# Reshaping a minibinder against a nicotinate-nucleotide adenylyltransferase

The binder covered a varied surface on a probable nicotinate-nucleotide adenylyltransferase from the Terrabacteria group. It spanned a largely hydrophobic pocket, a rim of charged side chains and several loops with exposed backbone.

Target sequence: MIIVFGGAFNPPTIAHKEIYHFIHELVPVDKFIFLPVSKKYSKASLIEDKHRLQMLKILTADLNDAIVSEIETEDEEFLGTYQSLLKIKNQYPHQEVAFVLGADNLNHLDQWINAEKLVSEFKFIIVNRHKKNLDKLIEKKTLLKNHKSHFIILENFHSNISSSLFRETLDPYYVDEGIYHYIMKHDLYRGGKD

Starting minibinder, 81 residues: MKLTKEERKELAESLKEDVKELVEENNVSEDDLDFQLYKGKEGNAAIHISMDDPLSFIFVEIYDEEDAKKILKEEFGIEIP

This is the structural model for those sequences.
Amino acid sequence: MIIVFGGAFNPPTIAHKEIYHFIHELVPVDKFIFLPVSKKYSKASLIEDKHRLQMLKILTADLNDAIVSEIETEDEEFLGTYQSLLKIKNQYPHQEVAFVLGADNLNHLDQWINAEKLVSEFKFIIVNRHKKNLDKLIEKKTLLKNHKSHFIILENFHSNISSSLFRETLDPYYVDEGIYHYIMKHDLYRGGKD
Amino acid sequence: MKLTKEERKELAESLKEDVKELVEENNVSEDDLDFQLYKGKEGNAAIHISMDDPLSFIFVEIYDEEDAKKILKEEFGIEIP
């Protein structure tokens, strides 16, 4: 199975690596793709794509099946998750592709761009941190119910680490050593110096 | 594909509930959340609301950017230029 993990990775943290390992313990993985969003999609303060891509390469340097994808950072505009997954599927045409979601995103998945094709053509790994009744939510939504076998629910992931906690404290505890050195070398997250 | 007024209201109410759960579960306020609008080439958009925890975020794709802007402004007081 090809696993696609999207996010801002601003910066990549130990928590992102913990999710990588958690999924590997529970799901058969052929490739694990980190898919950073582009700064060009958003007007909010996200550091430059080149830095987030390099930090992801540092994070994944010791992960043999990990890939950092530039599909979204190469695009000028957001095309939707279906198009990103279709591009990845075309690179791995004989393997299943699964997209990683937090449980909170399941409520709106049937309203996403190309939702019918997205849900019918791809699998989803749903990480349930907050003990939501995801089986009940899937049964309530016709599109999700009709493709119930495409949803792999993983329970009991826990982490006290986040990118925002790193940005607030600059504490090296939250990131890999190589990422911390990269951040300090380039003076990232220090207000006005990108 | 613009949302109807009713569809936009339903989505906005669902997002408010999701945000309420997110802030309560993490013992924070809405002011601690990062609200982003991702703009698309075809007039589409996505709303991303996050604490930048790798799985503690809300993400929804919307066919019409103006619907997304209205939700952010009217329900959360967030203006995107």

All structures and effects described here came from computation, and none was measured in an experiment. Each variant was compared with the reference, meaning the best design up to that point, which at first was the starting sequence.

## The pocket loop and the binder's strands

The first variant was Pro54→Ile/Val60→Ala. Binder Pro54 sat in a loop against target Ala15, His16 and Ile19, while Val60, in the third strand, touched target His108. The variant was expected to bind about as well as the reference and was not kept. Both new residues preserved those contacts, and Ile54 also reached target Ser162. Binder Asp52 lost its salt bridge to target Arg167, so gains and losses may have cancelled.

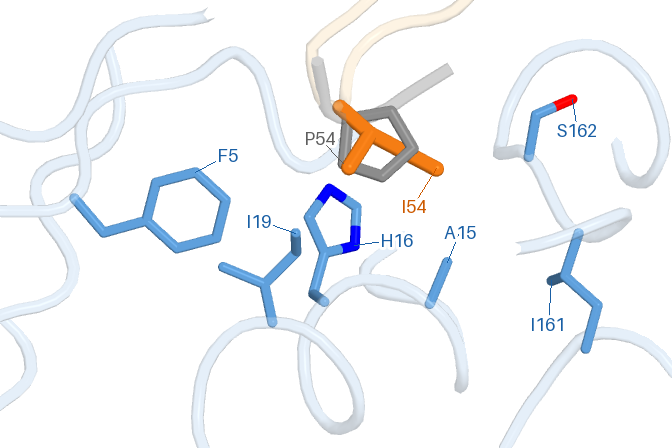
Pro54→Ile near target Ala15, His16, Ile19 and Ser162, with the old side chain in gray, the new one in orange and target residues in blue. These views use one predicted model apiece and draw its polar contacts as dashes; the text goes by what most predictions agree on, which may be fewer bonds.

Tyr38→Phe removed a hydroxyl from a first-strand residue that lay against target Val37, Tyr41, Ser42 and Phe78. Predicted binding was essentially unchanged, and the reference stayed. Phenylalanine had the same neighbours, suggesting that the hydroxyl contributed little.

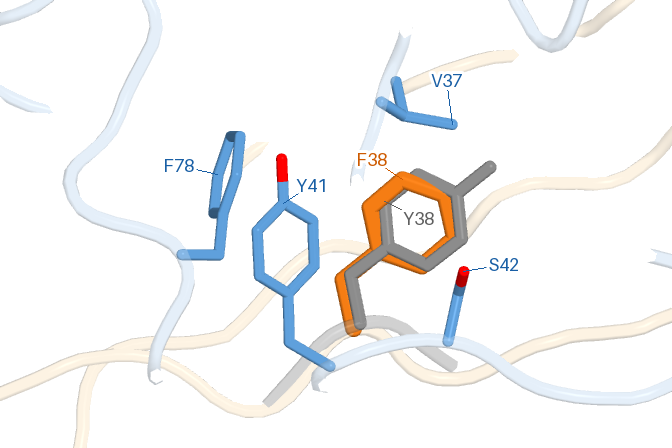
Tyr38→Phe among target Val37, Tyr41, Ser42 and Phe78.

Glu42→Leu changed a binder loop residue that only grazed target Glu77. This was expected to be neither a stronger nor a weaker binder, and it was set aside. Leu42 met target Leu79, but binder Lys39 lost a backbone hydrogen bond to target Phe78, perhaps offsetting the hydrophobic gain.

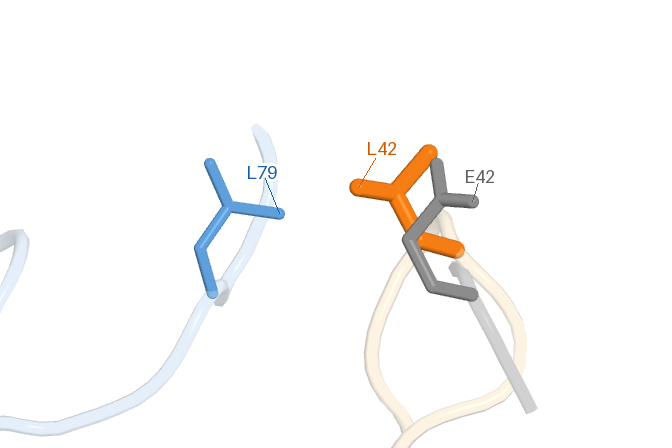
Glu42→Leu beside target Leu79.

Gly40→Gln/Lys41→Glu altered neighbours in the first strand. Binder Gly40 had only brushed target Glu77 and Phe78, whereas Lys41 rested on Glu77 and hydrogen-bonded to it through the backbone. The pair was expected to make a weaker binder and was dropped. No reliable binding pose emerged. Placing a glutamate beside target Glu77 could have caused repulsion, though the glutamine may also have contributed.

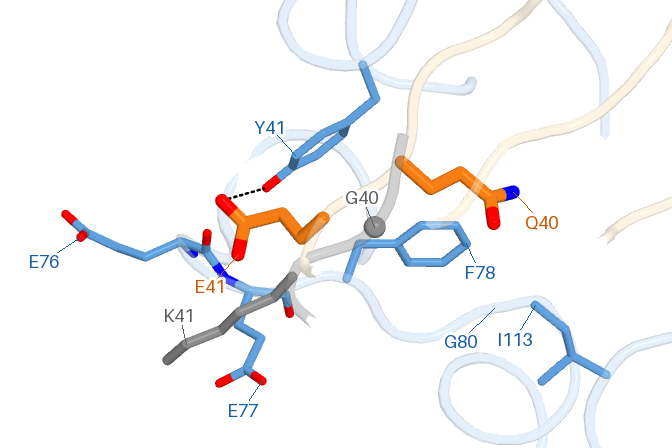
Gly40→Gln/Lys41→Glu near target Tyr41, Glu76, Glu77 and Phe78.

Next came Leu11→Ala/Ala45→Leu/Glu61→Asp. Binder Leu11, in the first helix, lay at the fringe of target His108 and Gln111, and Ala45, in the second strand, at the fringe of target Phe78 and Ile113. Glu61, in the third strand, fitted among target Phe78, Gly80, Thr81, Trp112 and Ile113, hydrogen-bonding to Thr81 and the Ile113 backbone. A much weaker binder was expected, and the variant was discarded. Its placement on the target was uncertain. Aspartate may have been too short for those hydrogen bonds, but the other mutations could equally have disturbed the binder's fold.

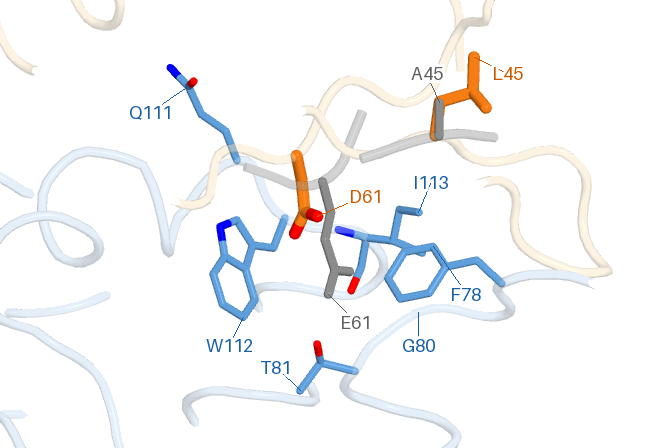
Ala45→Leu/Glu61→Asp, laid onto the reference's pose, near target Phe78, Thr81, Trp112 and Ile113.

## The target's exposed loops and the pocket floor

Gln36→Glu/Lys39→Arg returned to the first strand. Binder Gln36 touched target Ala44. Lys39 formed backbone hydrogen bonds with target Tyr41 and Phe78 and sat near the like charge of target Lys43. This variant was expected to be a stronger binder and became the reference. Glu36 formed a salt bridge with Lys43, while Arg39 kept the Phe78 bond and no longer lay close to that lysine. Better charge matching was a plausible reason, though neither mutation was tried alone.

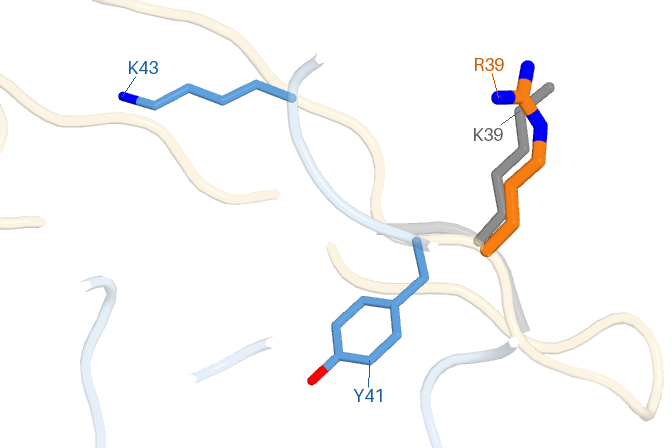
Lys39→Arg near target Tyr41 and Lys43.

Leu11→Val/Leu55→Val shortened two binder leucines. Leu11 made little contact with the target, but Leu55 reached from its loop into the pocket lined by target Ile19, Gly102, Val127, Arg129 and Phe157. The result was expected to be a far weaker binder, so both leucines stayed. The model could not place the variant with confidence. Valine may have left the pocket underfilled, and it is also less suited to the helix at position 11.

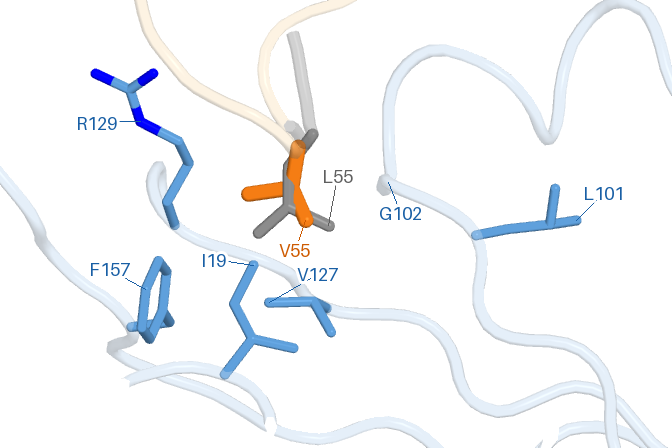
Leu55→Val among target Ile19, Leu101, Gly102, Val127, Arg129 and Phe157.

Gly40→Tyr put a large side chain where the binder had scarcely met target Glu77 and Phe78. With this single mutation, the design was expected to be a stronger binder, and it became the reference. Tyr40 nestled against target Tyr41, Phe78, Leu79 and Gly80. Backbone pairing also shifted, with binder Arg39 now bonded to target Tyr41 and binder Lys41 to target Phe78. The ring probably filled space that glycine had left empty.

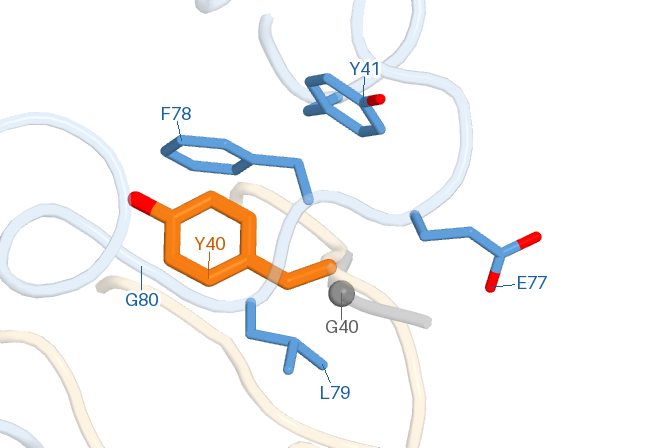
Gly40→Tyr against target Tyr41, Glu77, Phe78, Leu79 and Gly80.

## The charged rim

Glu36→Trp/Ser56→Glu/Tyr63→Leu changed three separate sites. Binder Glu36 paired with target Lys43, and Ser56 hydrogen-bonded to target Arg129. Tyr63, in a loop, lay on target Ile113 and bonded to the backbone of target Asn114. The combination was expected to be a weaker binder and was not retained. Trp36 touched target Ser42 and Lys43 without a salt bridge, and Leu63 kept only the Ile113 contact. Glu56 bonded to target His130 but approached the negative charge of target Asp104. Lost polar bonds and new repulsion could each have contributed.

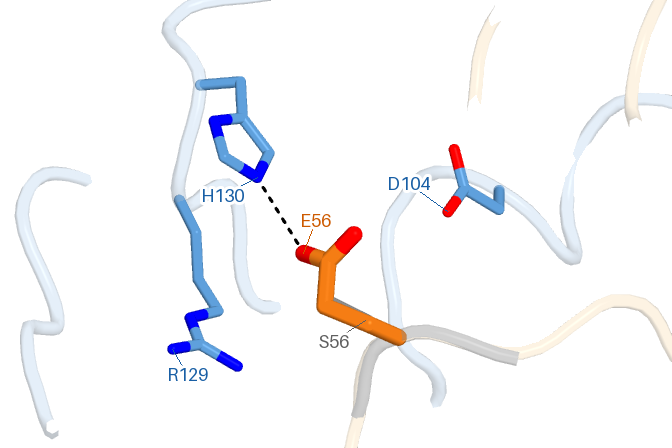
Ser56→Glu near target Asp104, Arg129 and His130.

In Glu25→Arg/Glu36→Asn/Phe57→Glu, each mutation altered a charge. Binder Glu25, on the first helix, touched target His130 and paired with target Lys132, but also sat near target Asp104. Glu36 had its salt bridge to target Lys43, and Phe57, in the third strand, rested on target Asn105. A stronger binder was expected, and all three mutations entered the reference. Arg25 formed a salt bridge with Asp104 and a hydrogen bond with His130. Asn36 still touched Lys43, whose charge was now paired with binder Asp34, and Glu57 bonded to Asn105 through its backbone. Turning repulsion at Asp104 into attraction was a likely, though unisolated, benefit.

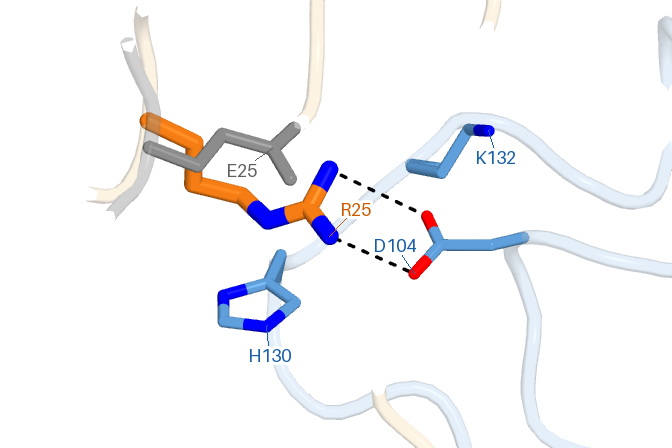
Glu25→Arg among target Asp104, His130 and Lys132.

Glu57→Gly then removed the side chain of a binder residue whose link to target Asn105 ran through the backbone. Expected binding stayed about level, and Glu57 remained. Glycine made only faint contact with target Asp104 and Asn105, suggesting that the glutamate added little at the interface.

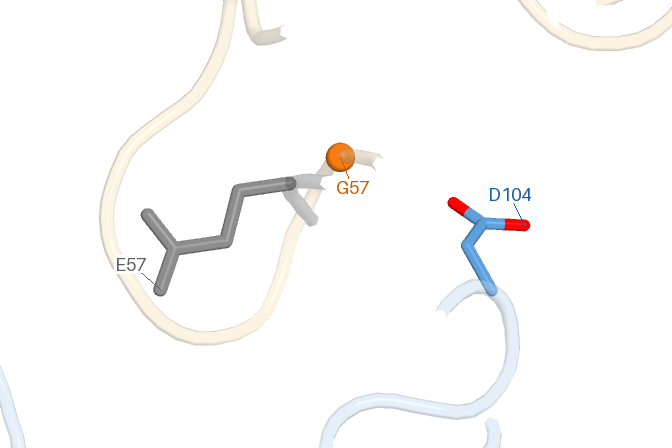
Glu57→Gly near target Asp104.

## The hydrophobic contacts and their surroundings

Tyr40→Arg/Leu55→Ile changed two well-packed binder residues. Tyr40 lay against target Tyr41 and the stretch from Phe78 to Gly80. Leu55 now touched target Phe5, Ile19, Val100, Leu101, Gly102 and Val127. The variant was expected to be a much weaker binder and was rejected. No dependable pose was found. Arginine may have been a poor substitute for the ring, or isoleucine, which branches nearer the backbone than leucine, may have fitted the pocket badly.

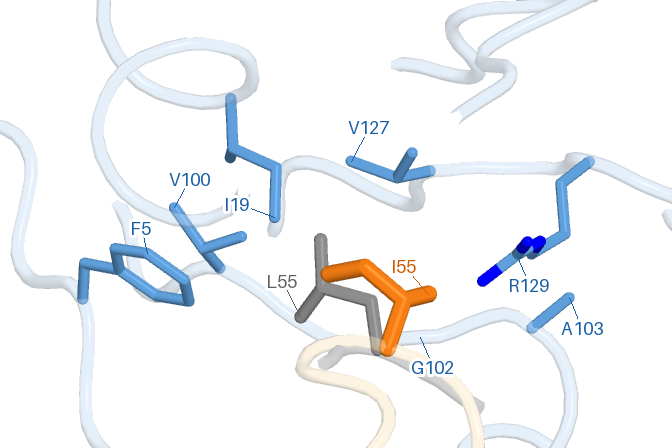
Leu55→Ile in the pocket around target Phe5, Ile19, Val100, Gly102 and Val127.

Leu11→Gln/Asn36→Tyr replaced binder residues that touched target Gln111 and Lys43, respectively. Weaker binding was expected, leaving the reference unchanged. Gln11 hydrogen-bonded to Gln111, while Tyr36 lay on target Ala44. Binder Asp34 lost its salt bridge with Lys43, and binder Glu61 lost its backbone bond to target Ile113. As with tryptophan earlier, a bulky ring at position 36 may have disrupted charge pairing, although the loss of Leu11 could also have mattered.

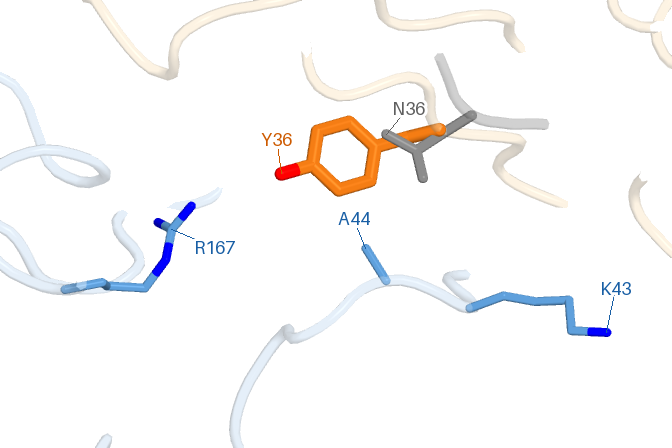
Asn36→Tyr near target Lys43, Ala44 and Arg167.

Lys41→His/Pro54→Leu/Ile62→Leu followed. Binder Lys41 touched target Glu77 and Phe78, bonding to the latter's backbone. Pro54 lay on target Ala15, His16 and Ile19 and made a backbone hydrogen bond to target Arg129, while Ile62 only skirted target Gln111 and Ile113. This variant was expected to be a stronger binder and took over as the reference. The new residues largely kept the old contacts, which did little to explain the gain. Nearby rearrangements may have helped: binder Asp52 switched from target Arg167 to Arg129, Asp53 paired with Arg167, and Ser56 bonded to Arg129.

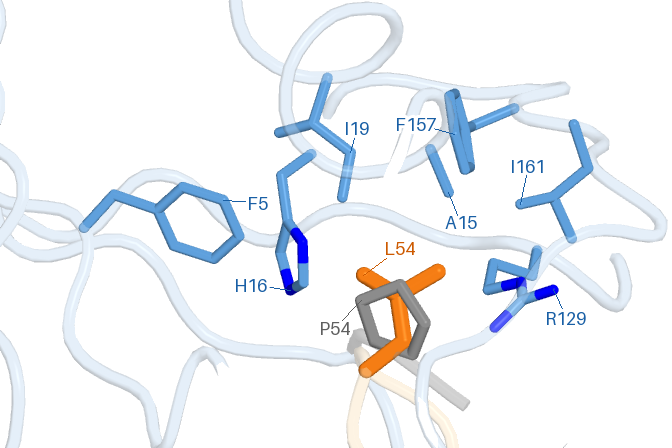
Pro54→Leu near target Ala15, His16, Ile19 and Arg129.

Leu22→Ile/Tyr40→Phe/Leu62→Asp combined two conservative changes with a new charge. Binder Leu22 was in marginal contact with target Asp104, as was Leu62 with target Gln111 and Ile113. Tyr40 occupied its site on target Tyr41, Phe78, Leu79 and Gly80. The expectation was a far weaker binder, and the mutations were not kept. The binder shifted on the target, leaving Phe40 against Phe78 and Ile113, and its helix lost contacts with target Asn107 and His108. The missing hydroxyl may have mattered, or a charge at position 62 may have unsettled the binder's core.

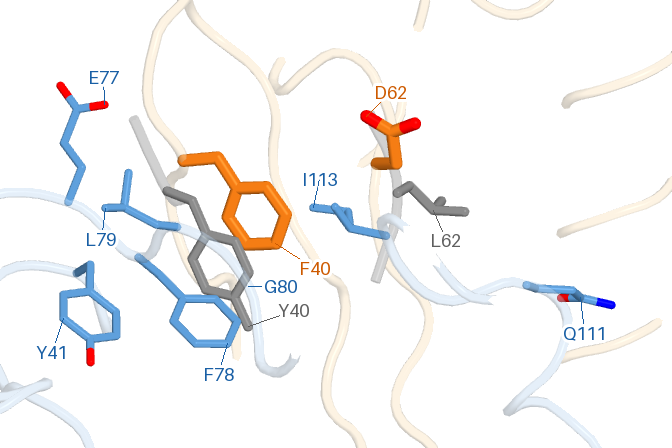
Tyr40→Phe/Leu62→Asp near target Tyr41, Phe78, Leu79, Gln111 and Ile113.

Leu15→Glu/Leu55→Phe changed the binder's helix and pocket loop. Leu15 rested on target His108, and Leu55 on target Ile19, Gly102 and Val127. This pair was expected to give a much weaker binder and was discarded. Glu15 still touched His108, but binder Asp18 no longer packed against that histidine. Phe55 reached target Arg129 and Phe157 while losing Gly102. The ring may have been too bulky to sit deeply, and replacing a hydrophobic helix residue with a charged one may also have been costly.

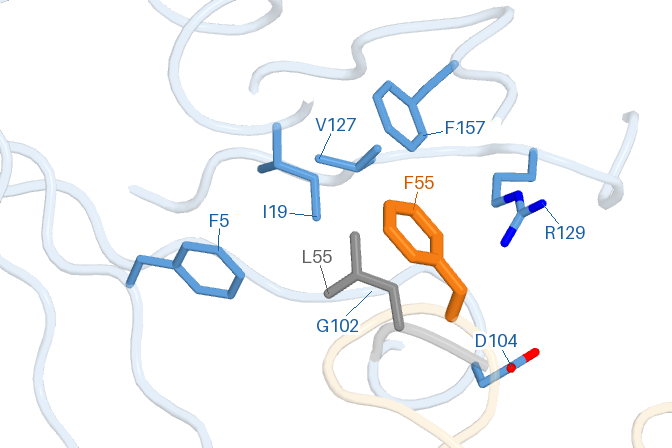
Leu55→Phe among target Ile19, Gly102, Val127, Arg129 and Phe157.

## The complete interface

The best design carried Glu25→Arg/Gln36→Asn/Lys39→Arg/Gly40→Tyr/Lys41→His/Pro54→Leu/Phe57→Glu/Ile62→Leu. It was expected to be a far stronger binder than the start, and its interface was modelled with confidence.

Final sequence: MKLTKEERKELAESLKEDVKELVERNNVSEDDLDFNLYRYHEGNAAIHISMDDLLSEIFVELYDEEDAKKILKEEFGIEIP

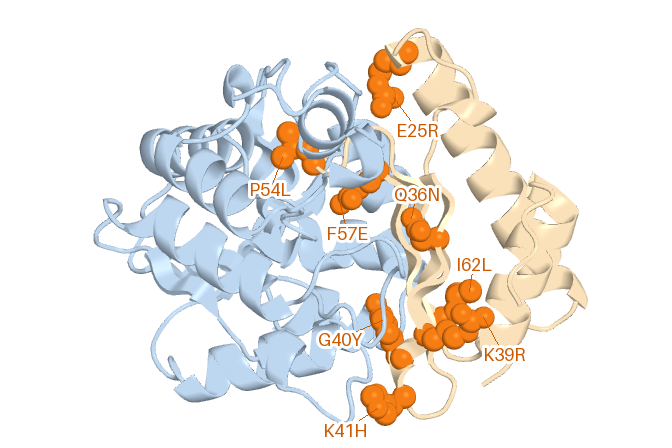
The final complex, with the target in pale blue, the binder in pale orange and side chains that differ from the start as orange spheres.

The predictions favored tyrosine at binder position 40, packed against target Tyr41 and Phe78 to Gly80, with backbone pairing on either side. This was the only gain traced to a single mutation. They also favored leucine at position 55 in the pocket by target Ile19 and Val127, a hydrophobic neighbour at 54, and glutamate at 61 reaching target Thr81 and Ile113.

Around the rim, the favored design matched charges: binder Arg25 faced target Asp104, Asp34 faced target Lys43, and Asp52 and Asp53 faced target Arg129 and Arg167. Binder positions 42, 57 and 60 appeared tolerant, as did removal of the hydroxyl at 38.

The predictions argued against replacing binder Leu11, Leu15, Tyr40 or Leu55, shortening Glu61, placing a large ring at 36, or adding acids at 41, 56 or 62. Each of those warnings came from variants with several mutations, so the share of any one change remained uncertain.